Shaping a minibinder against a TNase-like domain

The target is a TNase-like domain-containing protein, or possibly just one domain of it, and the binder is a helical miniprotein of 73 residues.

Target sequence: MRYIYIIFILILSLPASAKDFPAIIGRSSVIDGDTIDIQGQRVRIWGIDAPESRQTCEDADHVPYRCGKVAAFALSDWLDKSQPITCEPKYKDRYQRFVAMCYRNDKQDIGLFMVKNGYALDWPSYSKGFYAEVQMSAKQDKRGIWQGAFIEPWKWRKQK

Starting binder: QPPRRYSADRVYRYMQILLDARDRAARRRLRREFERNGADTLTAAEVKRIFRPFLRFFSEDDRRDVRRFVPLR

Here is the predicted structure of the unmutated complex.
């Protein structure tokens, strides 16, 4: 009888927050630079913010280009090279979308790829600077959106 | 000169990105068109034929951008 209580107490002591949501695994399609779909499930990529679909940036020659579309196309081609995708949800947002860290079949982090190549920004209020170092590298090397002028996506969304 | 051929999957993925994310019916219709075709590669004529019913959903800027990755007219 005492060994049964000890076993139940040890089982109950497992961290309840370790896994609140099952992994989402499957072939992905890209919706935009920070949102993918896996088998009808929309997933927001954790910790990053990509330019909006209608957002423009300037290239190194000060010529406008559609950096939101460029980010989405780059992600789409990169994911196609290593399917399926595994997403590990961290939470649901206020719109009931899963917010997840996602990986290619070869284990490469989608958020890392996007920030490293300047297709998205580290979003500090959500990531607590998780991608800040790789973002600094992208900025120093003038990769992606760092080649020229741009407005942060969270600021761009507030313009009316 | 040899005829241009395009990856059907890449054409499909790019057209899906250009459609409005909320227009799920149009996205499902486009998927069905590529699945029914079944080819791994497409000629420019085949891409135009598949794309034509969706042209009204794309701006001129969208069409121009996709021409760098997918043949559009």
């Amino acid at each position: 009888m005492r060994y049964i209580y000890i076993i139940f107490i040890l089982i109950l002591s497992l961290p309840a927050s370790a896994k609140d949501f099952p992994a989402i695994i499957g072939r992905s399609s890209v919706i935009d630079g920070d949102t993918i779909d896996i088998q009808g499930q929309r997933v927001r990529i954790w910790g990053i913010d990509a330019p909006e679909s209608r957002q423009t940036c300037e290239d190194a020659d000060h010529v406008p280009y559609r950096c939101g579309k460029v980010a989405a196309f780059a992600l789409s081609d990169w994911l196609d090279k290593s399917q399926p995708i595994t997403c590990e949800p961290k939470y649901k947002d206020r719109y009931q979308r899963f917010v997840a860290m996602c990986y290619r079949n070869d284990k490469q982090d989608i958020g890392l790829f996007m920030v490293k190549n300047g297709y998205a920004l580290d979003w500090p209020s959500y990531s607590k600077g998780f991608y800040a170092e790789v973002q600094m590298s992208a900025k120093q090397d003038k990769r992606g959106i760092w080649q020229g002028a741009f407005i942060e996506p969270w600021k761009w969304r507030k313009q009316k | 000169q040899p005829p241009r051929r395009y990856s059907a999957d890449r054409v499909y993925r790019y057209m899906q990105i250009l459609l409005d994310a909320r227009d799920r019916a149009a996205r499902r219709r486009l998927r069905r068109e590529f699945e029914r075709n079944g080819a791994d590669t497409l000629t420019a004529a085949e891409v135009k034929r598949i794309f034509r019913p969706f042209l009204r959903f794309f701006s001129e800027d969208d069409r121009r951008d996709v021409r760098r990755f997918v043949p559009l007219r």

The site combines the target's helical residues Lys69, Ala72, Phe73, Ser76, Asp77 and Asp80 with strand residues Val30, Ile31, Arg42 and Arg66. The binder meets it mainly through helices 1 and 4. Every structure and every effect on binding here is a computational prediction, not a measurement.

1. The opening mutant combines D9S, Y14Q and F69L. In binder helix 1, Asp9 lies near the target's like-charged Asp80, while Tyr14 rests against Phe73 and Asp77 and hydrogen-bonds to the latter. Phe69, in helix 4, also touches target Phe73. Predicted affinity: much worse. No reliable binding arrangement emerges. Losing aromatic contact with Phe73 may contribute, but the replacements cannot be judged separately.

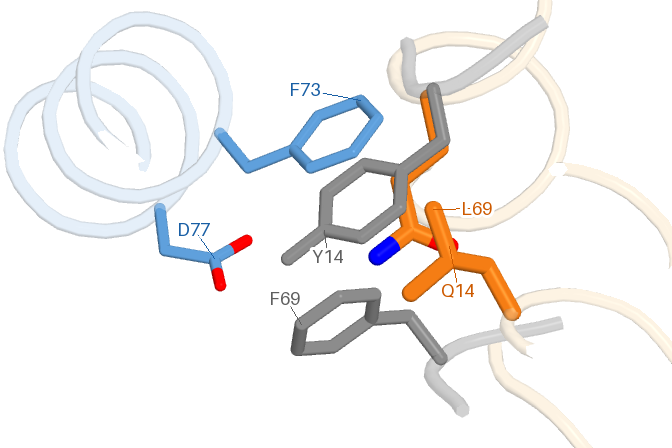
Y14Q and F69L laid onto the earlier pose by target Phe73 and Asp77, with old side chains gray, new ones orange and target residues blue. Throughout, dashed lines are the polar contacts of just the one model drawn; the text counts only contacts that most of the models share.

2. Next come D20G in a loop, R29A in helix 2 and V66L in helix 4. The binder's Asp20 and Arg29 have no lasting target contact, and its Val66 only grazes target Phe73. This mutant's predicted affinity increases, and all three replacements are carried forward. None of the new residues steadily touches the target, so contacts do not explain the gain.

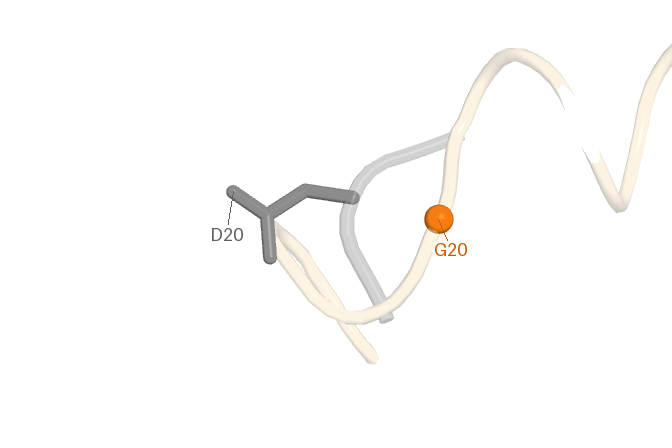
D20G, with no target residue close enough to draw.

3. D9R reverses a charge in helix 1. In the current design, binder Asp9 forms a salt bridge with the target's Arg27 while still lying near Asp80. With this replacement, modelled binding is greatly weakened, and the binder's placement becomes uncertain. Arginine might suit Asp80, but it gives up the bridge and could repel Arg27.

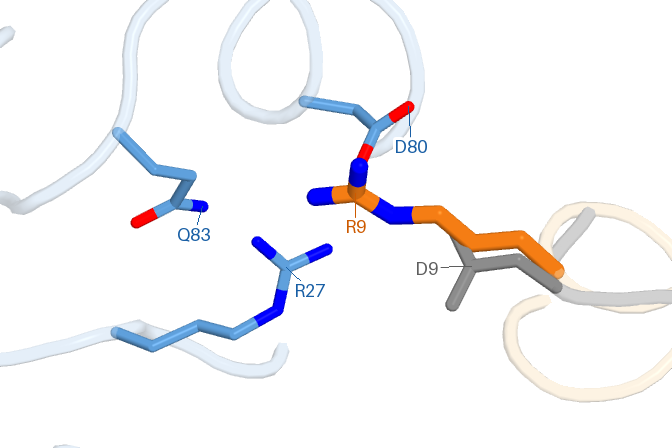
D9R laid onto the earlier pose, with target Arg27, Asp80 and Gln83.

4. D62N swaps an acid for its amide in helix 4, where binder Asp62 makes a salt bridge with target Arg66. Carrying it, the binder is expected to be far weaker than the best design so far, and it finds no dependable position. Asparagine is nearly the same size, which suggests that the negative charge is what matters.

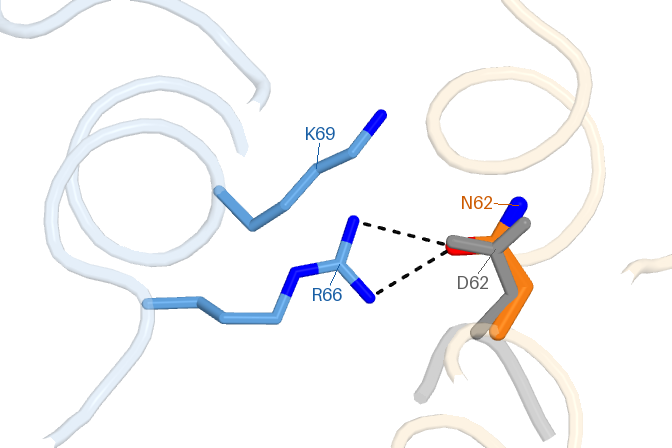
D62N with target Arg66 and Lys69.

5. R10Y, R13H and D65M arrive together. Binder Arg10 pairs with target Asp77, Arg13 bridges Asp77 and Asp80 and hydrogen-bonds to Ser76, and Asp65 pairs with Arg66. The mutant is predicted to hold on much more loosely than the best design so far. Its interface cannot be placed with confidence. Removing complementary charges from both helices is a plausible cause, though no one replacement can be blamed.

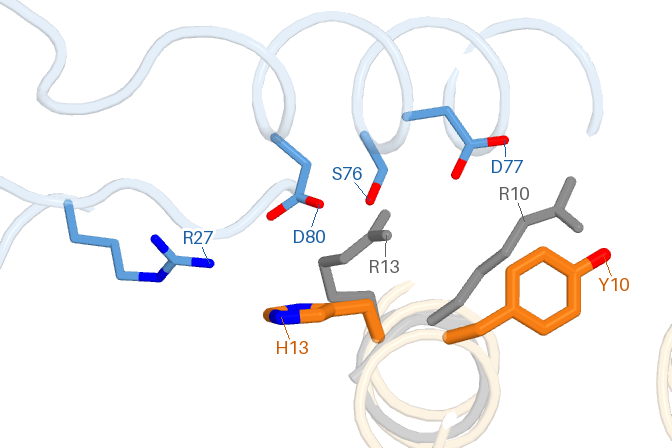
R13H and R10Y laid onto the earlier pose, with target Arg27, Ser76, Asp77 and Asp80.

6. Y14W enlarges the helix 1 ring that lies against target Phe73 and Asp77 and hydrogen-bonds to Asp77. Introducing it sharply decreases computed affinity and leaves no trustworthy pose. Tryptophan is aromatic too, but it is bulkier and lacks the hydroxyl, so it probably cannot reproduce tyrosine's fit.

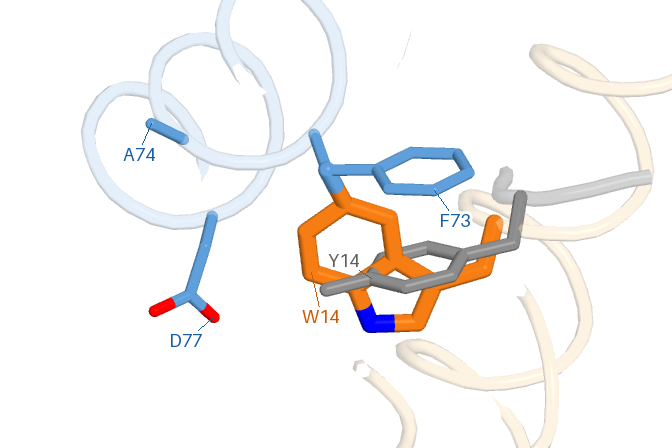
Y14W with target Phe73, Ala74 and Asp77.

7. F57V shrinks a side chain in binder helix 3 that has no regular contact with the target. Predicted affinity: improved, and the replacement is kept. Valine stays clear of the target as well, so any benefit is presumably indirect, perhaps through how the binder's helices fit together.

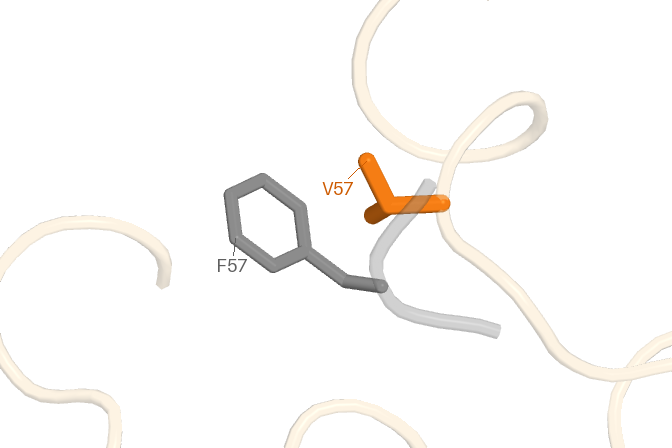
F57V, with the old binder laid onto the new pose and no target residue near enough to show.

8. R22S replaces a binder loop arginine that makes no persistent target contact. The mutant's computed affinity increases, making it the best design so far. Ser22 forms no steady contact either, and the interface offers no direct explanation.

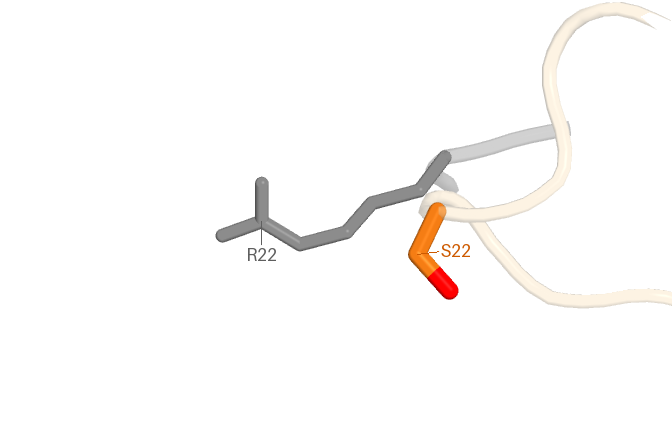
R22S, with no target residue within drawing range.

9. I17M alters helix 1 where binder Ile17 nestles against target Val30, Ala72 and Phe73, its backbone hydrogen-bonding to Lys69. When methionine goes in, predicted binding is severely weakened and the pose becomes unreliable. The side chain is still hydrophobic, so the patch may need isoleucine's compact, branched shape.

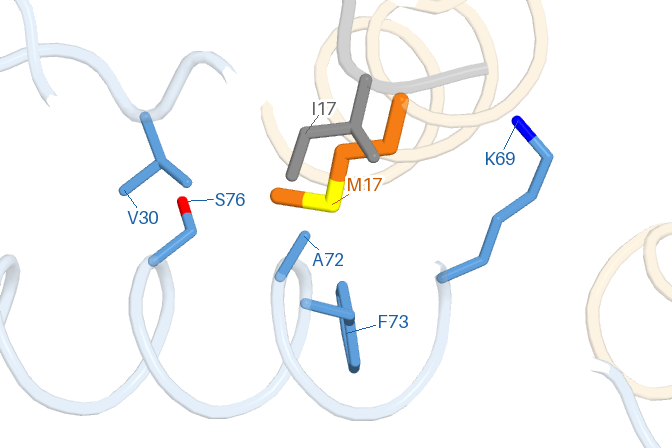
I17M with target Val30, Lys69, Ala72, Phe73 and Ser76.

10. R63V changes a helix 4 residue that sits next to the binder's Asp62 but has no stable target contact. Carrying it, the binder is expected to be about as strong as the best design so far, and the replacement is not kept. Valine does not engage the target either, which fits a position with little part in the interface.

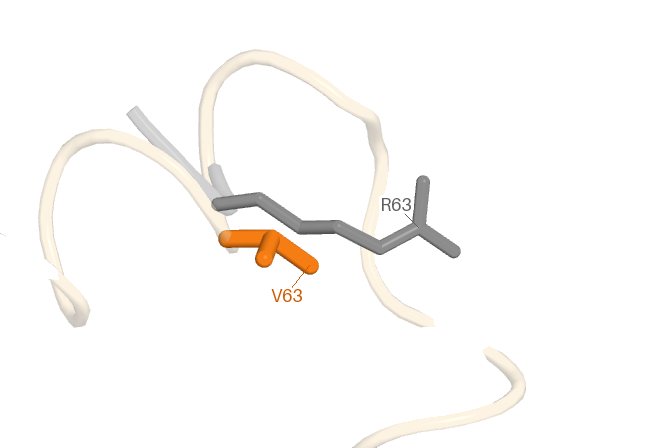
R63V, with no target residue close enough to appear.

11. I17L gives the binder an isomer of the isoleucine that contacts target Val30, Ala72 and Phe73. Afterwards, the binder is predicted to grip far more loosely than the best design so far, with no well-defined placement. Leucine branches one carbon farther from the backbone. Together with the methionine result, this suggests that matching size and hydrophobicity is not enough.

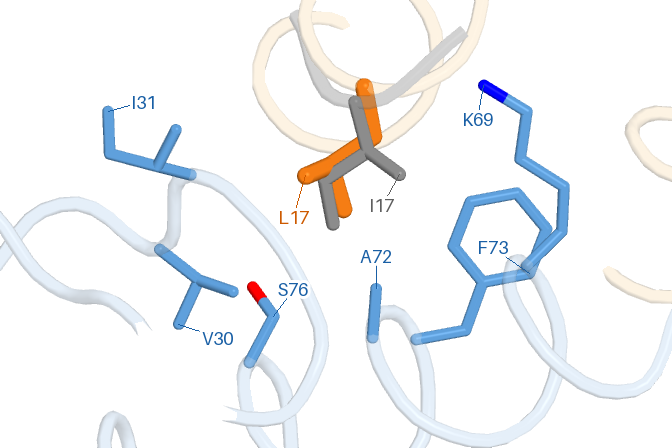
I17L with target Val30, Ile31, Lys69, Ala72, Phe73 and Ser76.

12. A21S adds a hydroxyl to a binder loop alanine that just brushes target Ile31 and Arg42. Introducing it greatly decreases modelled affinity, and no convincing complex results. Such light contacts hardly explain so large a loss, though a polar group may sit poorly by Ile31 or disturb the loop.

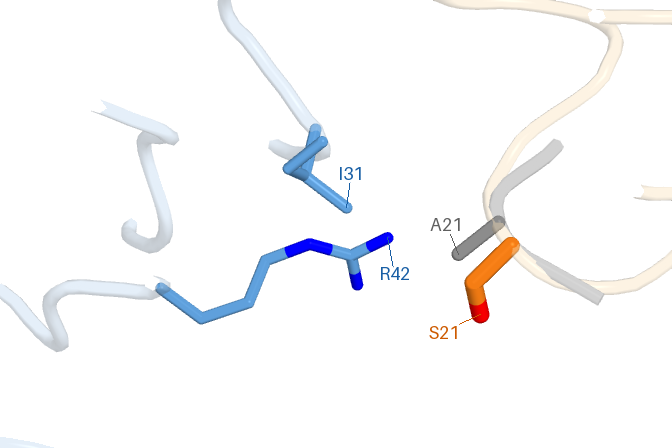
A21S laid onto the earlier pose, with target Ile31 and Arg42.

13. R10I puts a hydrophobic residue in helix 1 in place of the arginine paired with target Asp77. Predicted affinity: far worse, with the binder's position left in doubt. Isoleucine cannot make a salt bridge, and this time the replacement is alone, so the charge pair looks important in its own right.

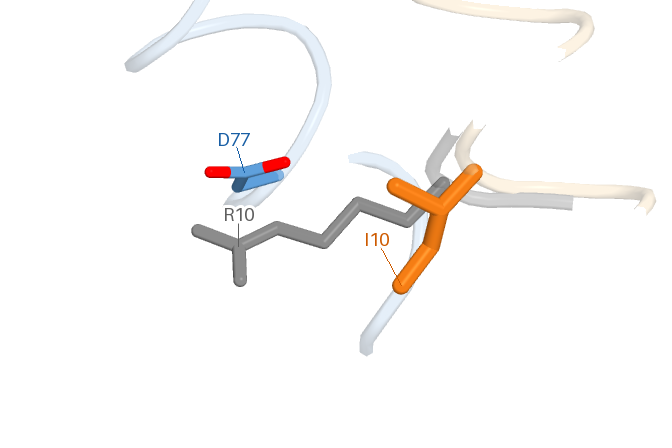
R10I with target Asp77.

14. This mutant combines R27K in helix 2, D40K in a loop and L55R in helix 3. The binder's Arg27 skims target Ile31, while Asp40 and Leu55 have no steady contact. Predicted affinity is maintained, and the replacements are not carried forward. Lys27 still skims Ile31, and the other two stay off the target. Elsewhere, binder Leu18 gains contact with target Lys69, and binder Phe69 with Phe73, to no evident benefit.

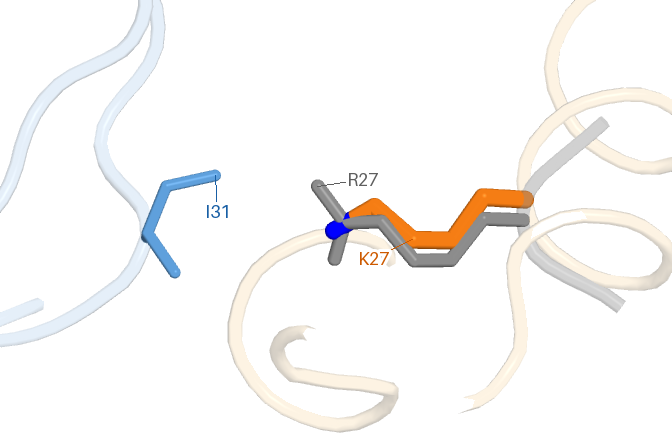
R27K with target Ile31.

15. I17K, R27V and D65Y are made together. Binder Ile17 occupies the target's hydrophobic patch, Arg27 lightly touches Ile31, and Asp65 bridges to Arg66 while leaning on Phe73. When these go into the best design so far, computed binding is drastically weakened and no credible pose remains. A charge in the hydrophobic patch and a lost salt bridge are both suspects.

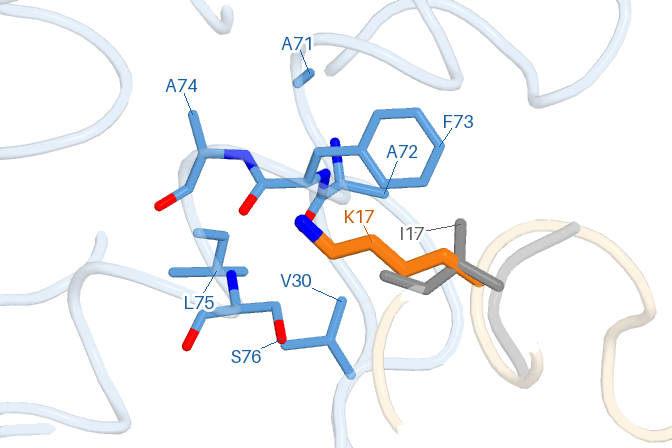
I17K laid onto the earlier pose, with target Val30 and Ala71 through Ser76.

16. L18A trims the helix 1 leucine that lies against target Phe73. Carrying it, the binder is expected to be much weaker than the best design so far. Ala18 makes a backbone hydrogen bond to target Lys69 but does not reach Phe73. Binder Asp65 gains packing with Arg66 and Phe69 with Phe73, while Asp61 loses its backbone hydrogen bond to Arg66. The new contacts apparently cannot make up for leucine's nonpolar surface.

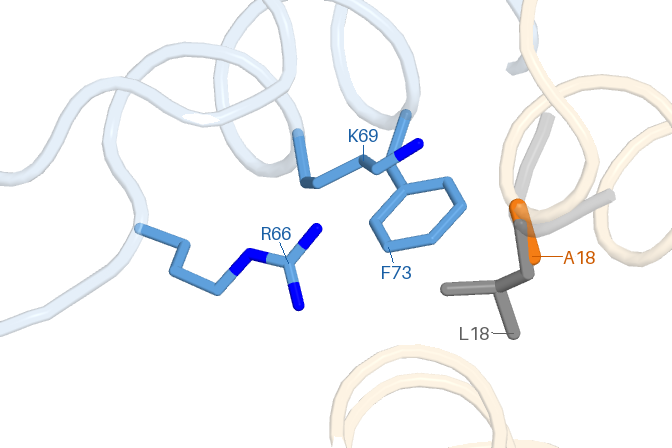
L18A with target Arg66, Lys69 and Phe73.

17. R13F, I17W and D62Y each install an aromatic ring. Binder Arg13 engages target Ser76, Asp77 and Asp80, Ile17 meets Val30, Ala72 and Phe73, and Asp62 pairs with Arg66. The mutant is predicted to hold on far more loosely than the best design so far, and its pose is unresolved. Lost salt bridges and crowding at position 17 could each contribute.

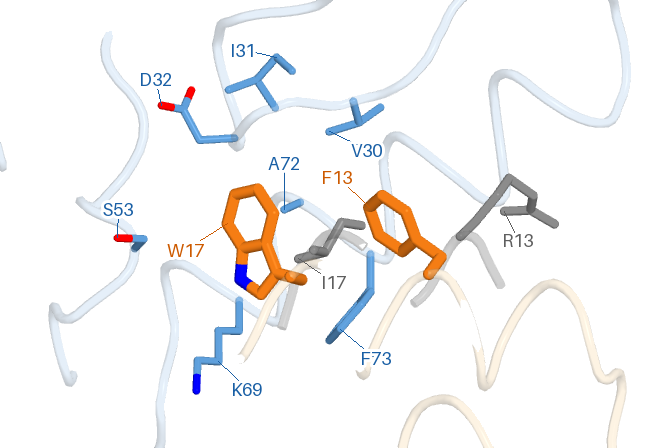
R13F and I17W with target Val30, Ile31, Asp32, Ser53, Lys69, Ala72 and Phe73.

18. Y14I, I17H and L18W replace the helix 1 residues that gather around target Phe73, including the tyrosine bonded to Asp77. Introducing them steeply decreases predicted affinity. The binder adopts a different pose: Ile14 touches target Pro64, His17 hydrogen-bonds to Asp59 and rests on Val63 and Tyr65, and Trp18 meets Thr56 and Arg66. The reshaped face probably no longer matches the original site, and the new contacts seem a poor substitute.

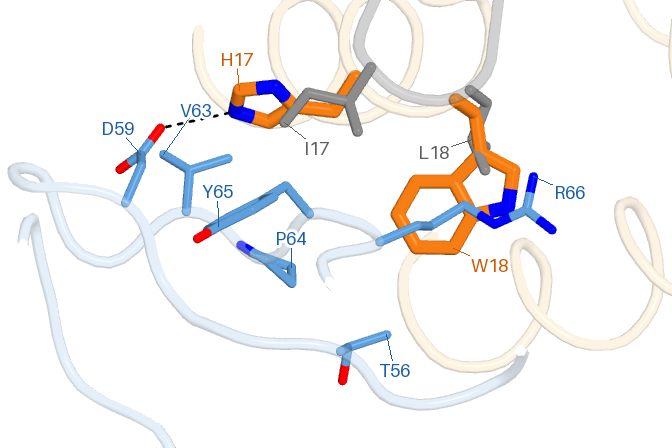
I17H and L18W, with the old binder laid onto the new pose, by target Thr56, Asp59, Val63, Pro64, Tyr65 and Arg66.

The best design overall is mutant 8, which carries D20G, R22S, R29A, F57V and V66L. It is predicted to bind far better than the start, with a confidently modelled interface.

Final binder: QPPRRYSADRVYRYMQILLGASDRAARRALRREFERNGADTLTAAEVKRIFRPFLRVFSEDDRRDLRRFVPLR

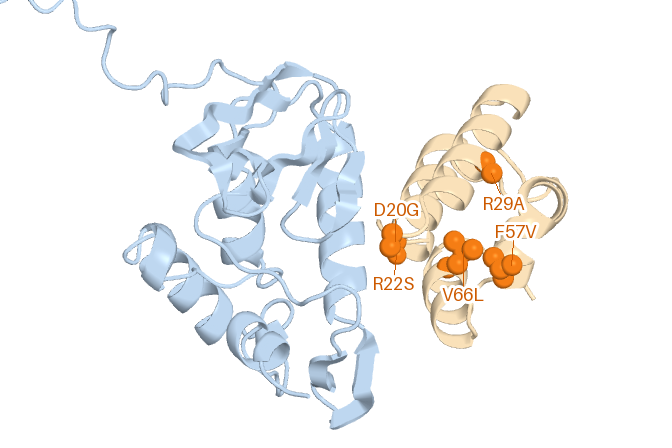
The final complex, with the target pale blue, the binder pale orange and side chains that differ from the start as orange spheres.

The predictions favor a closely fitted hydrophobic centre flanked by complementary charges. At the centre, the binder needs Ile17 against target Val30, Ala72 and Phe73, Leu18 against Phe73, and Tyr14 reaching both Phe73 and Asp77. On one flank, binder Arg10 and Arg13 answer target Asp77, with Arg13 also engaging Ser76 and Asp80. On the other, binder Asp61, Asp62 and Asp65 surround target Arg66. Single replacements support the charges at 10 and 62, whereas 13 and 65 were changed only in combinations and 61 never was.

The predictions argue against neutralizing those charges, putting arginine at binder position 9 or serine at 21, and trusting conservative swaps in the centre. All the modelled gains come from positions with little or no target contact, so the favored approach is to preserve the binding face and vary the residues around it.